# Side-chain edits in a nanobody against elongation factor 1-beta

The starting design is a nanobody that lies across helix, strand and loop residues of its target, elongation factor 1-beta from a Candidatus Bathyarchaeota archaeon. Plausible as they may be, the structures and binding effects described here are all computed, not measured.

Target sequence: MRLHWTITIGGFGMGSVIIAYKIFPTDVNVNFDELKKKIEESLPEFASIHGYGEEPIAYGLIALIAHIKFPEDKTGILEELEKKLEGISEISQVQTIAVRRTSR

Starting nanobody: QVQLVESGGGLVQAGGSLRLSCAASGFTDTPALMAWYRQAPGKEREWVAAIFDDGDDGKYADSVKGRFTISRDNAKNTVYLQMNSLKPEDTAVYYCYVLSLGKYWGQGTQVTVSA

Here is the predicted structure of the unmutated complex.
Amino acid sequence: MRLHWTITIGGFGMGSVIIAYKIFPTDVNVNFDELKKKIEESLPEFASIHGYGEEPIAYGLIALIAHIKFPEDKTGILEELEKKLEGISEISQVQTIAVRRTSR
Amino acid sequence: QVQLVESGGGLVQAGGSLRLSCAASGFTDTPALMAWYRQAPGKEREWVAAIFDDGDDGKYADSVKGRFTISRDNAKNTVYLQMNSLKPEDTAVYYCYVLSLGKYWGQGTQVTVSA
């Protein structure tokens, strides 16, 4: 019988958390490529962008949907992450629209 | 309307135990995440523990690991914090936090641990 050695570095273990944020820009002129860069600069090193989407809100205004993935043992930083996102000048509002653990 | 009601705080001597409860009402679905934060006088609010709606295991701040246990009853939409081996530095107002379609905070319950 061989002993299975697992070296735990950061978020190894059962899984990760994916949070979907609906991000309302301040106006229709906000450049989403630049906004995405600012969002990515706000993330801690253990977090990453899982994906982006867009959702039309009203004529001309589009919400950016950001899916952020991080290890489930880092759940304690959620409030700080939300505050950092809300502090970006091109963002008028951030809504959490889904929170899930990654599964099998 | 969403309402979070914390209970179970109080005065206890060091080494003692308390069990906090937070009943969440006004949600149509099971909240995805329920958690506890605390704020000591003159300090920023800090995360204590969190538990997801599958309820299998909790995640804990290093300062409370092995002493505190988070659990939830999804039928009652209630989250619990069992606090054992309490220390004076655990003295704080403890806040319930729920993340679902939005974020929600309770009004807090005082925990005071005397030497």

Both chains are numbered sequentially, without an antibody numbering scheme. The binder's CDR2 faces the target's Val17, Glu72 and Arg101, while CDR1 touches Thr75 and Val99. CDR3 reaches target strand residues Thr96, Ile97 and Val99 and the helical Glu82, and the framework rests against Gly76 and Glu79.

## 1. K103Q

The first step, K103Q in CDR3, is predicted to diminish binding. The binder's Lys103 forms salt bridges with target Glu82 and Glu86, and with glutamine the complex cannot be placed reliably. Losing the charge without compensation may be the cause.

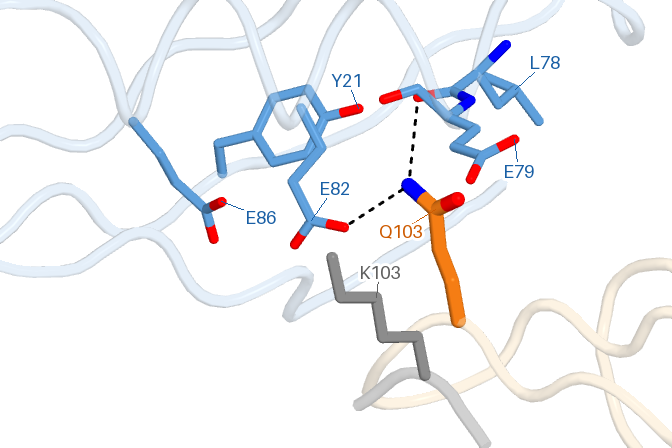
K103Q beside target Glu82 and Glu86, with the old side chain in gray, the new one in orange and target residues in blue. These views use one predicted model apiece and draw its polar contacts as dashes; the text follows the consensus of the predictions, so the two can differ.

## 2. L33A/Y97M

With L33A/Y97M, predicted affinity falls. The binder's Leu33 in CDR1 rests on target Thr75, and its Tyr97 in CDR3 grazes Glu82. Both edits remove bulk, but the resulting pose is too uncertain to show which matters.

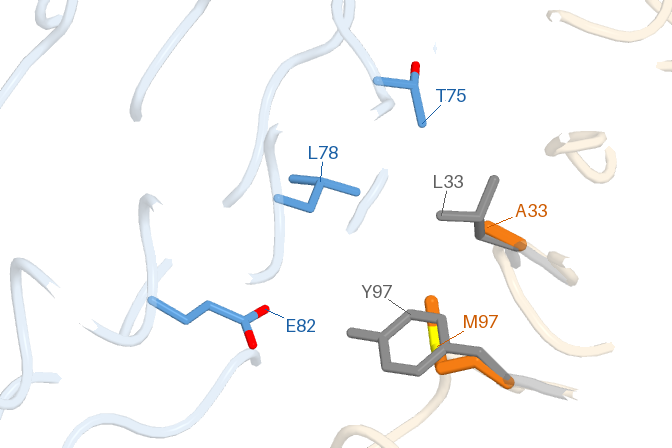
L33A/Y97M laid onto the earlier pose, near target Thr75, Leu78 and Glu82.

## 3. D54Y

D54Y in CDR2 lowers predicted affinity. Tyrosine cannot reproduce the salt bridge from binder Asp54 to target Arg101, which may explain why no dependable pose emerges.

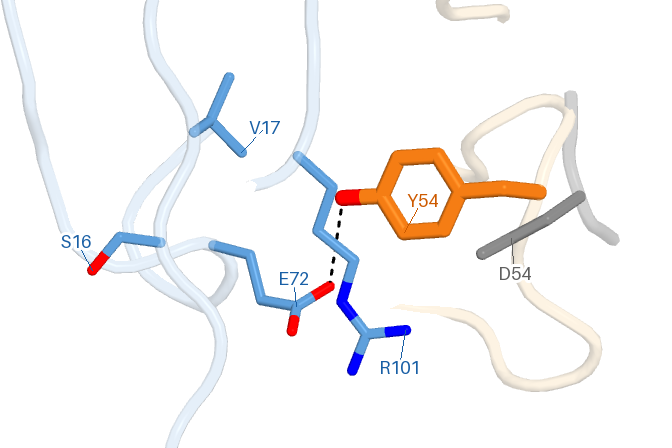
D54Y with target Val17, Glu72 and Arg101.

## 4. L33I

L33I is predicted to boost binding and is carried forward. Isoleucine, like leucine, contacts target Thr75. Elsewhere, binder Phe52 gains target Glu72, binder Asp57 loses its salt bridge to Arg101, and binder Arg45 nears the like-charged Lys83. These mixed changes do not explain the gain.

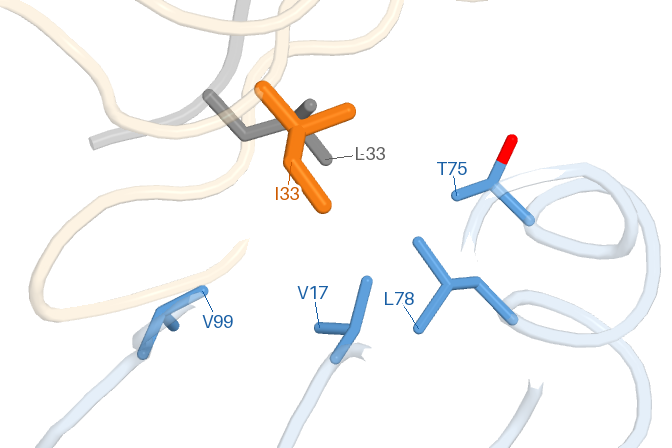
L33I among target Val17, Thr75, Leu78 and Val99.

## 5. F52W/K103N

Predicted affinity rises with F52W/K103N, which becomes the best design so far. In CDR2, the larger ring of Trp52 keeps target Val17 and Arg101 and trades Glu72 for Arg100. Binder Asn103 replaces the lysine's salt bridges with a hydrogen bond to target Glu82 and contact with Leu78, so a positive charge is evidently dispensable here.

The pose also shifts: framework Tyr37 hydrogen-bonds to the backbone of target Gly76, and framework Arg45 loses its salt bridge to Glu79. Neither edit can be credited alone.

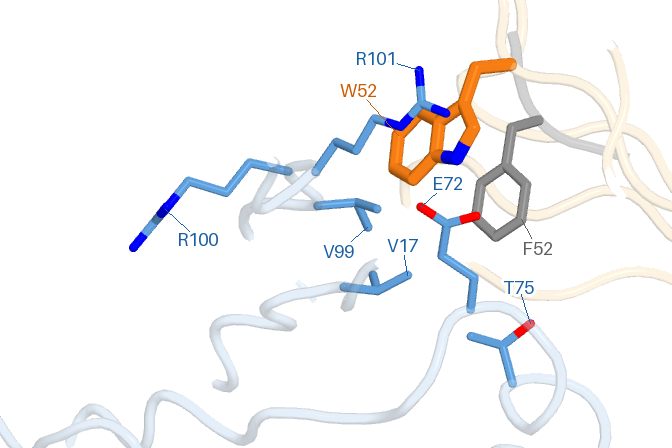
F52W with target Val17, Glu72, Arg100 and Arg101.

## 6. I33V/D54N

I33V/D54N is predicted to diminish binding greatly. Binder Ile33, now just brushing target Val17, is shortened, and binder Asp54 loses the charge that pairs with Arg101. The charge is a plausible cause, though the edits are confounded and the pose is unresolved.

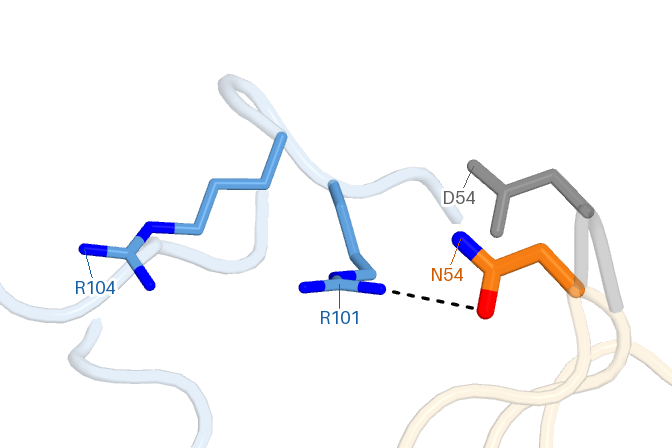
D54N near target Arg101 and Arg104.

## 7. T30S/L99K

Under T30S/L99K, predicted affinity falls. Position 30 in CDR1 has no lasting target contact with either residue. In CDR3, Lys99 keeps the leucine's contacts with target Leu78 and Val99, loses Thr75, and adds a salt bridge to Glu82 and a hydrogen bond to Thr96. These favorable-looking contacts do not account for the decline.

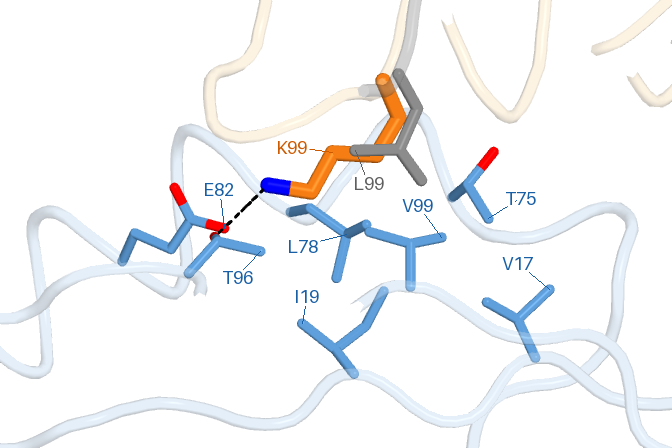
L99K with target Thr75, Leu78, Glu82, Thr96 and Val99.

## 8. L99K

L99K alone leaves predicted affinity essentially unchanged and is not retained at this step. The lysine again bonds to target Glu82 and Thr96, its aliphatic stem lying against Ile19, Leu78 and Val99. Binder Lys59 loses its salt bridge to target Glu72, perhaps offsetting the gains. The comparison suggests that T30S contributed to the previous decline.

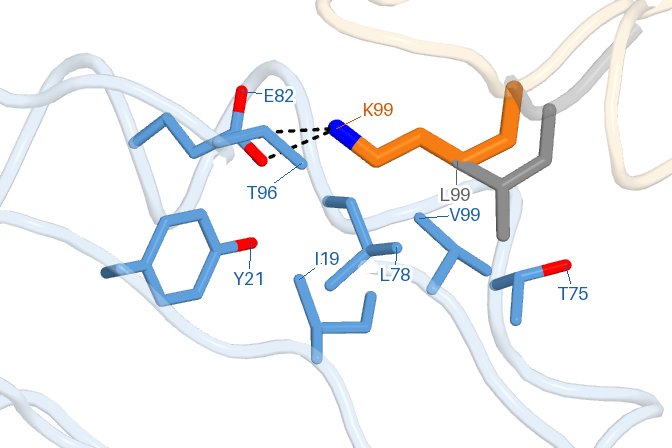
L99K with target Ile19, Leu78, Glu82, Thr96 and Val99.

## 9. D56T/Y97F

D56T/Y97F is predicted to diminish binding. In the best design so far, Asp56 of CDR2 forms a salt bridge with target Arg101, whereas threonine makes no persistent contact. Binder Phe97 still lies against target Thr75 and Gly76 but lacks the hydroxyl that lets tyrosine hydrogen-bond to the Thr75 backbone. Either loss could be responsible.

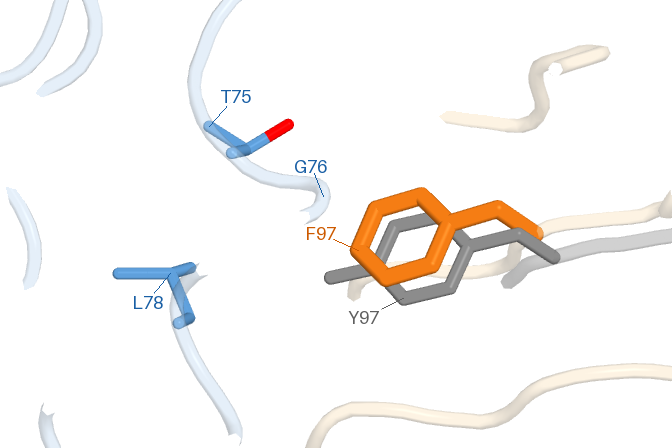
Y97F beside target Thr75, Gly76 and Leu78.

## 10. Y97F/N103V

Predicted affinity falls steeply with Y97F/N103V. Binder Phe97 again gives up the backbone hydrogen bond and retains only contact with target Thr75. Binder Val103 touches target Leu78 but cannot hydrogen-bond to Glu82. Together, the edits suggest that nonpolar contact is a poor substitute for these bonds to the helix.

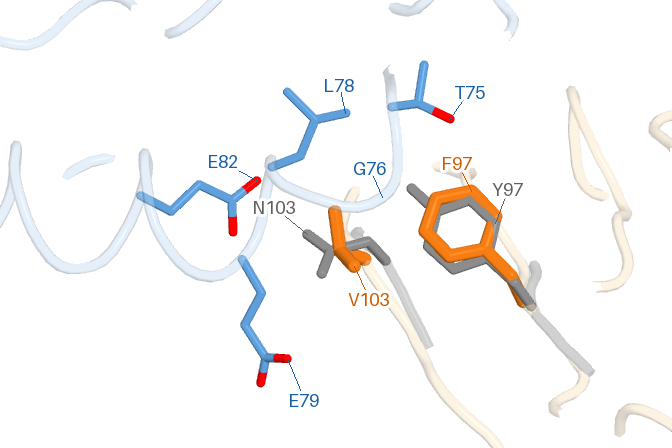
Y97F/N103V with target Thr75, Gly76, Leu78 and Glu82.

## 11. D56N/G102Y

For D56N/G102Y, the fall in predicted affinity is large. One edit neutralizes binder Asp56 opposite target Arg101. The other puts a bulky ring in CDR3, where Gly102 skims target Thr96, and may crowd or stiffen the loop. No trustworthy pose is available to separate these explanations.

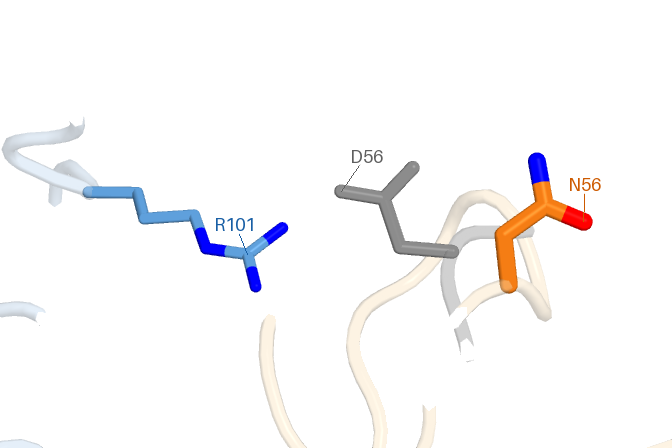
D56N laid onto the earlier pose beside target Arg101.

## 12. W52Y/L99I

W52Y/L99I sharply reduces predicted affinity and leaves the binder's placement uncertain. Tyrosine offers less ring surface than binder Trp52 to target Val17, Arg100 and Arg101. Isoleucine branches nearer the backbone than binder Leu99, which could disturb the fit against target Thr75, Leu78 and Val99.

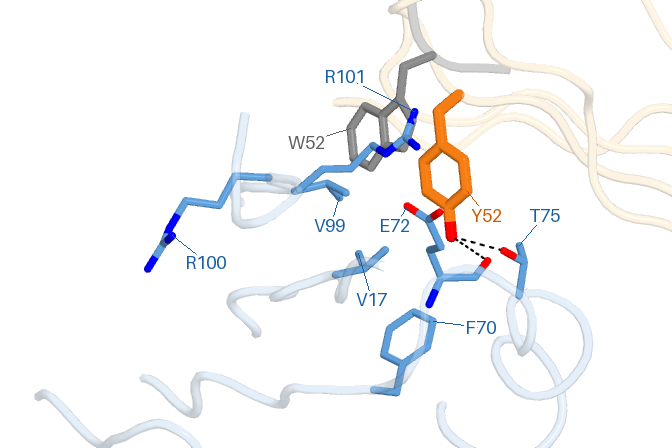
W52Y with target Val17, Val99, Arg100 and Arg101.

## 13. W52D

W52D is predicted to diminish binding severely, and no convincing pose is found. Although aspartate might seem suited to target Arg100 and Arg101, the binder's tryptophan probably serves as a broad surface for Val17 and the arginine side chains, which a small carboxylate cannot supply.

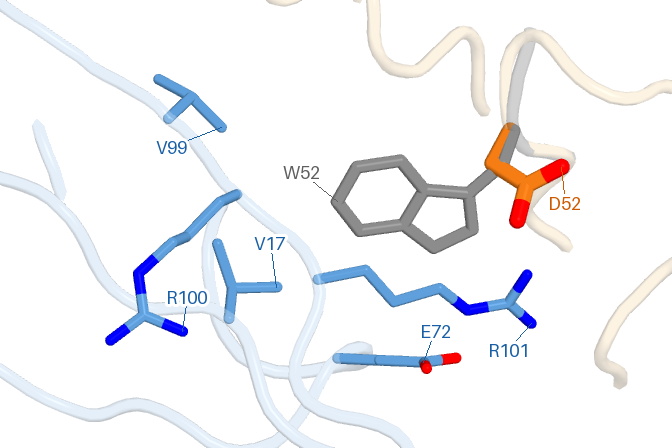
W52D laid onto the earlier pose, near target Val17, Arg100 and Arg101.

## 14. Y97N/S100I

With Y97N/S100I, predicted affinity drops far below that of the best design so far. Asparagine lacks the ring and reach that binder Tyr97 brings to target Thr75 and Gly76. Isoleucine adds bulk where Ser100 of CDR3 only brushes target Thr96 and Val99. The pose is indeterminate, and either edit may be at fault.

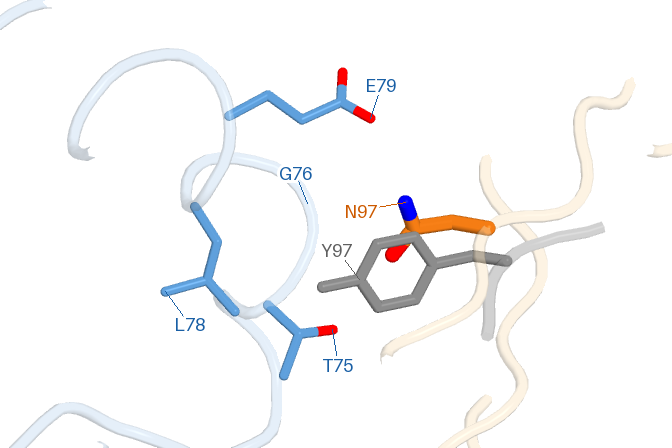
Y97N beside target Thr75, Gly76 and Leu78.

## 15. W52E

W52E also brings a large fall in predicted affinity, without a reliable pose. Glutamate reaches farther than aspartate yet still cannot replace the ring against target Val17, Arg100 and Arg101. Binder position 52 thus appears to need surface more than complementary charge.

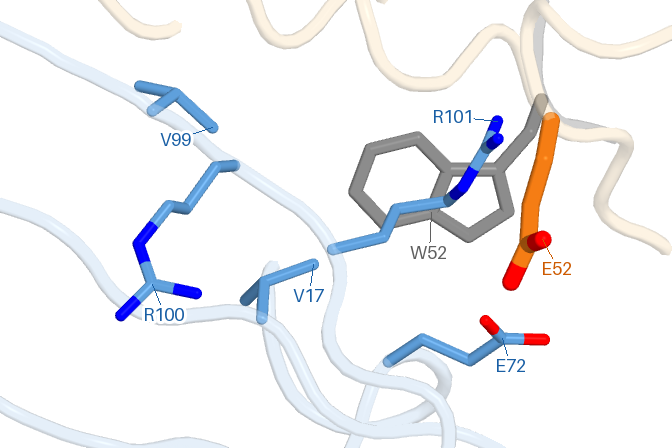
W52E with target Val17, Glu72, Arg100 and Arg101.

## 16. D54H/Y97I

D54H/Y97I is predicted to diminish binding strongly. It removes both the acid of binder Asp54, paired with target Arg101, and the ring and hydroxyl of binder Tyr97, set against Thr75. The complex is poorly defined, and the two effects cannot be told apart.

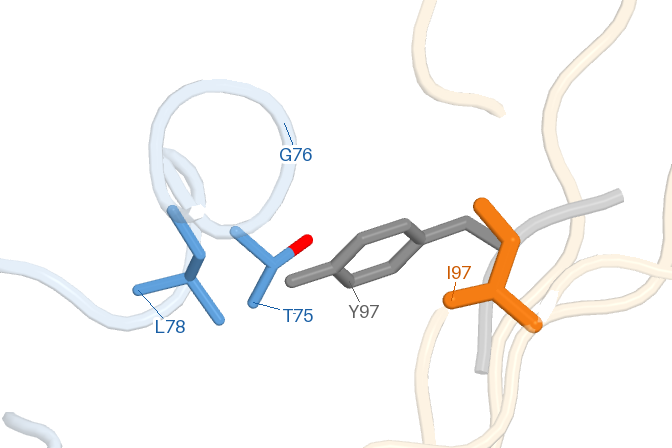
Y97I near target Thr75, Gly76 and Leu78.

## 17. D53W/L99K

Predicted affinity rises with D53W/L99K, and both edits are carried forward. Binder Lys99 lies against target Leu78, Thr96 and Val99, forming a salt bridge to Glu82 and a hydrogen bond to Thr96. The pose shifts, restoring the salt bridge from binder Arg45 to target Glu79 while breaking that from binder Asp54 to Arg101.

Because L99K alone is neutral, D53W appears to make the difference in this pairing. Neither residue at this CDR2 position holds a target contact, so the effect is presumably indirect, perhaps through loop shape.

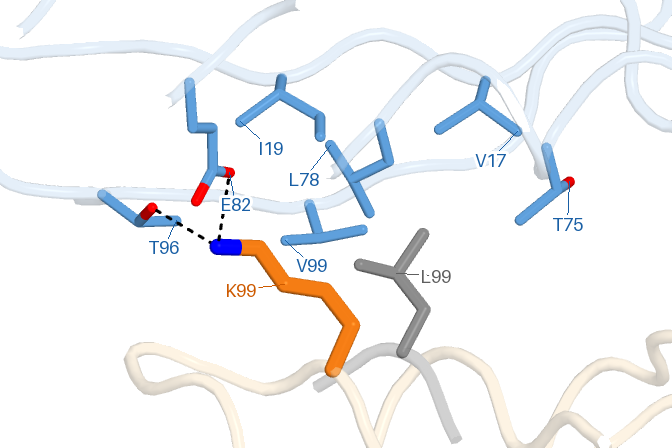
L99K among target Leu78, Glu82, Thr96 and Val99.

## 18. D57Y/L101E

D57Y/L101E makes predicted affinity fall sharply. Asp57 of CDR2 pairs with target Arg101, despite the nearby like charge of Glu72, whereas tyrosine merely grazes Leu3. In CDR3, Leu101 covers target Thr96 and Ile97, but glutamate scarcely reaches Thr96. The pose shifts, and the loss of both an ion pair and nonpolar contact may explain the result.

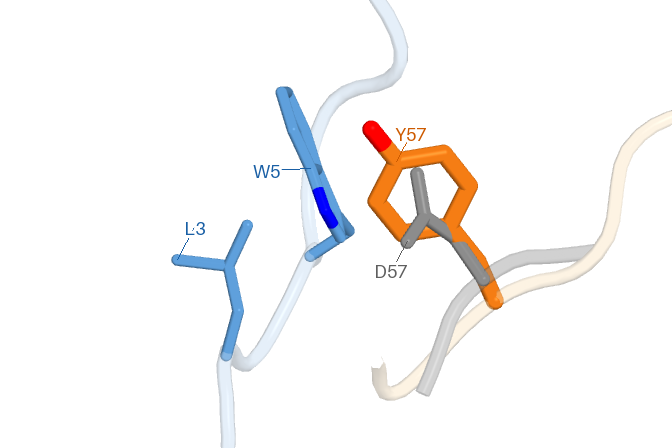
D57Y near target Leu3 and Trp5, with the old binder laid onto the new pose.

## 19. W53P/K99Y

W53P/K99Y is predicted to diminish binding substantially, with no credible pose. Proline constrains the CDR2 backbone at a position without stable target contact. Tyrosine at binder position 99 forfeits the salt bridge to target Glu82 and may be too bulky beside Leu78 and Val99. Their separate effects are unknown.

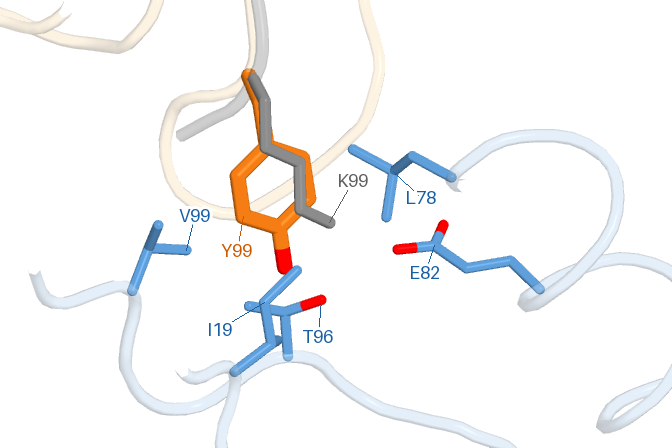
K99Y laid onto the earlier pose among target Leu78, Glu82, Thr96 and Val99.

## The resulting design and the target's preferences

The best design overall comes from step 17 and carries L33I/F52W/D53W/L99K/K103N. Its predicted affinity is far above that of the start, although the modelled interface is only moderately certain.

Final nanobody: QVQLVESGGGLVQAGGSLRLSCAASGFTDTPAIMAWYRQAPGKEREWVAAIWWDGDDGKYADSVKGRFTISRDNAKNTVYLQMNSLKPEDTAVYYCYVKSLGNYWGQGTQVTVSA

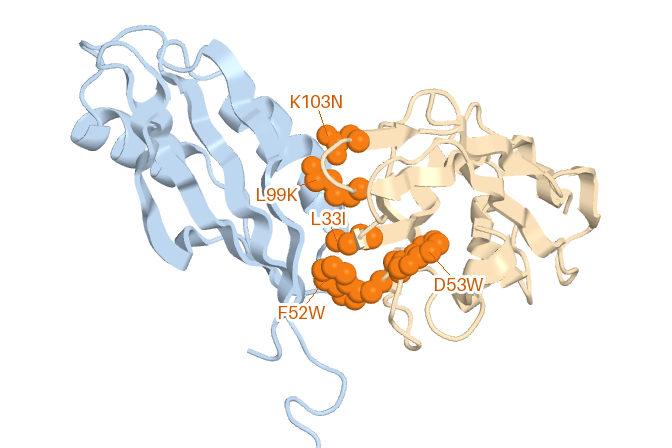
The final complex, with the target in pale blue, the binder in pale orange and side chains that differ from the start as orange spheres.

On the target's strands, the predictions favor broad, largely nonpolar surfaces: binder Trp52 over Val17, Val99, Arg100 and Arg101, binder Ile33 against Val17, and binder Leu101 against Thr96 and Ile97. At the helix, they favor a mix of packing and polar bonds, with binder Tyr97 on target Leu78, and binder Lys99 and Asn103 both engaging Glu82. The lysine belongs to a predicted gain only alongside the binder's Trp53.

Around this core, the modelled interface pairs binder Arg45 with target Glu79, binder Lys59 with Glu72, and binder Asp57 with Arg101. The predictions argue most directly against an acid at binder position 52. They also disfavor removing the CDR2 aspartates at 54, 56 and 57 or replacing Tyr97, although most of that evidence comes from paired edits.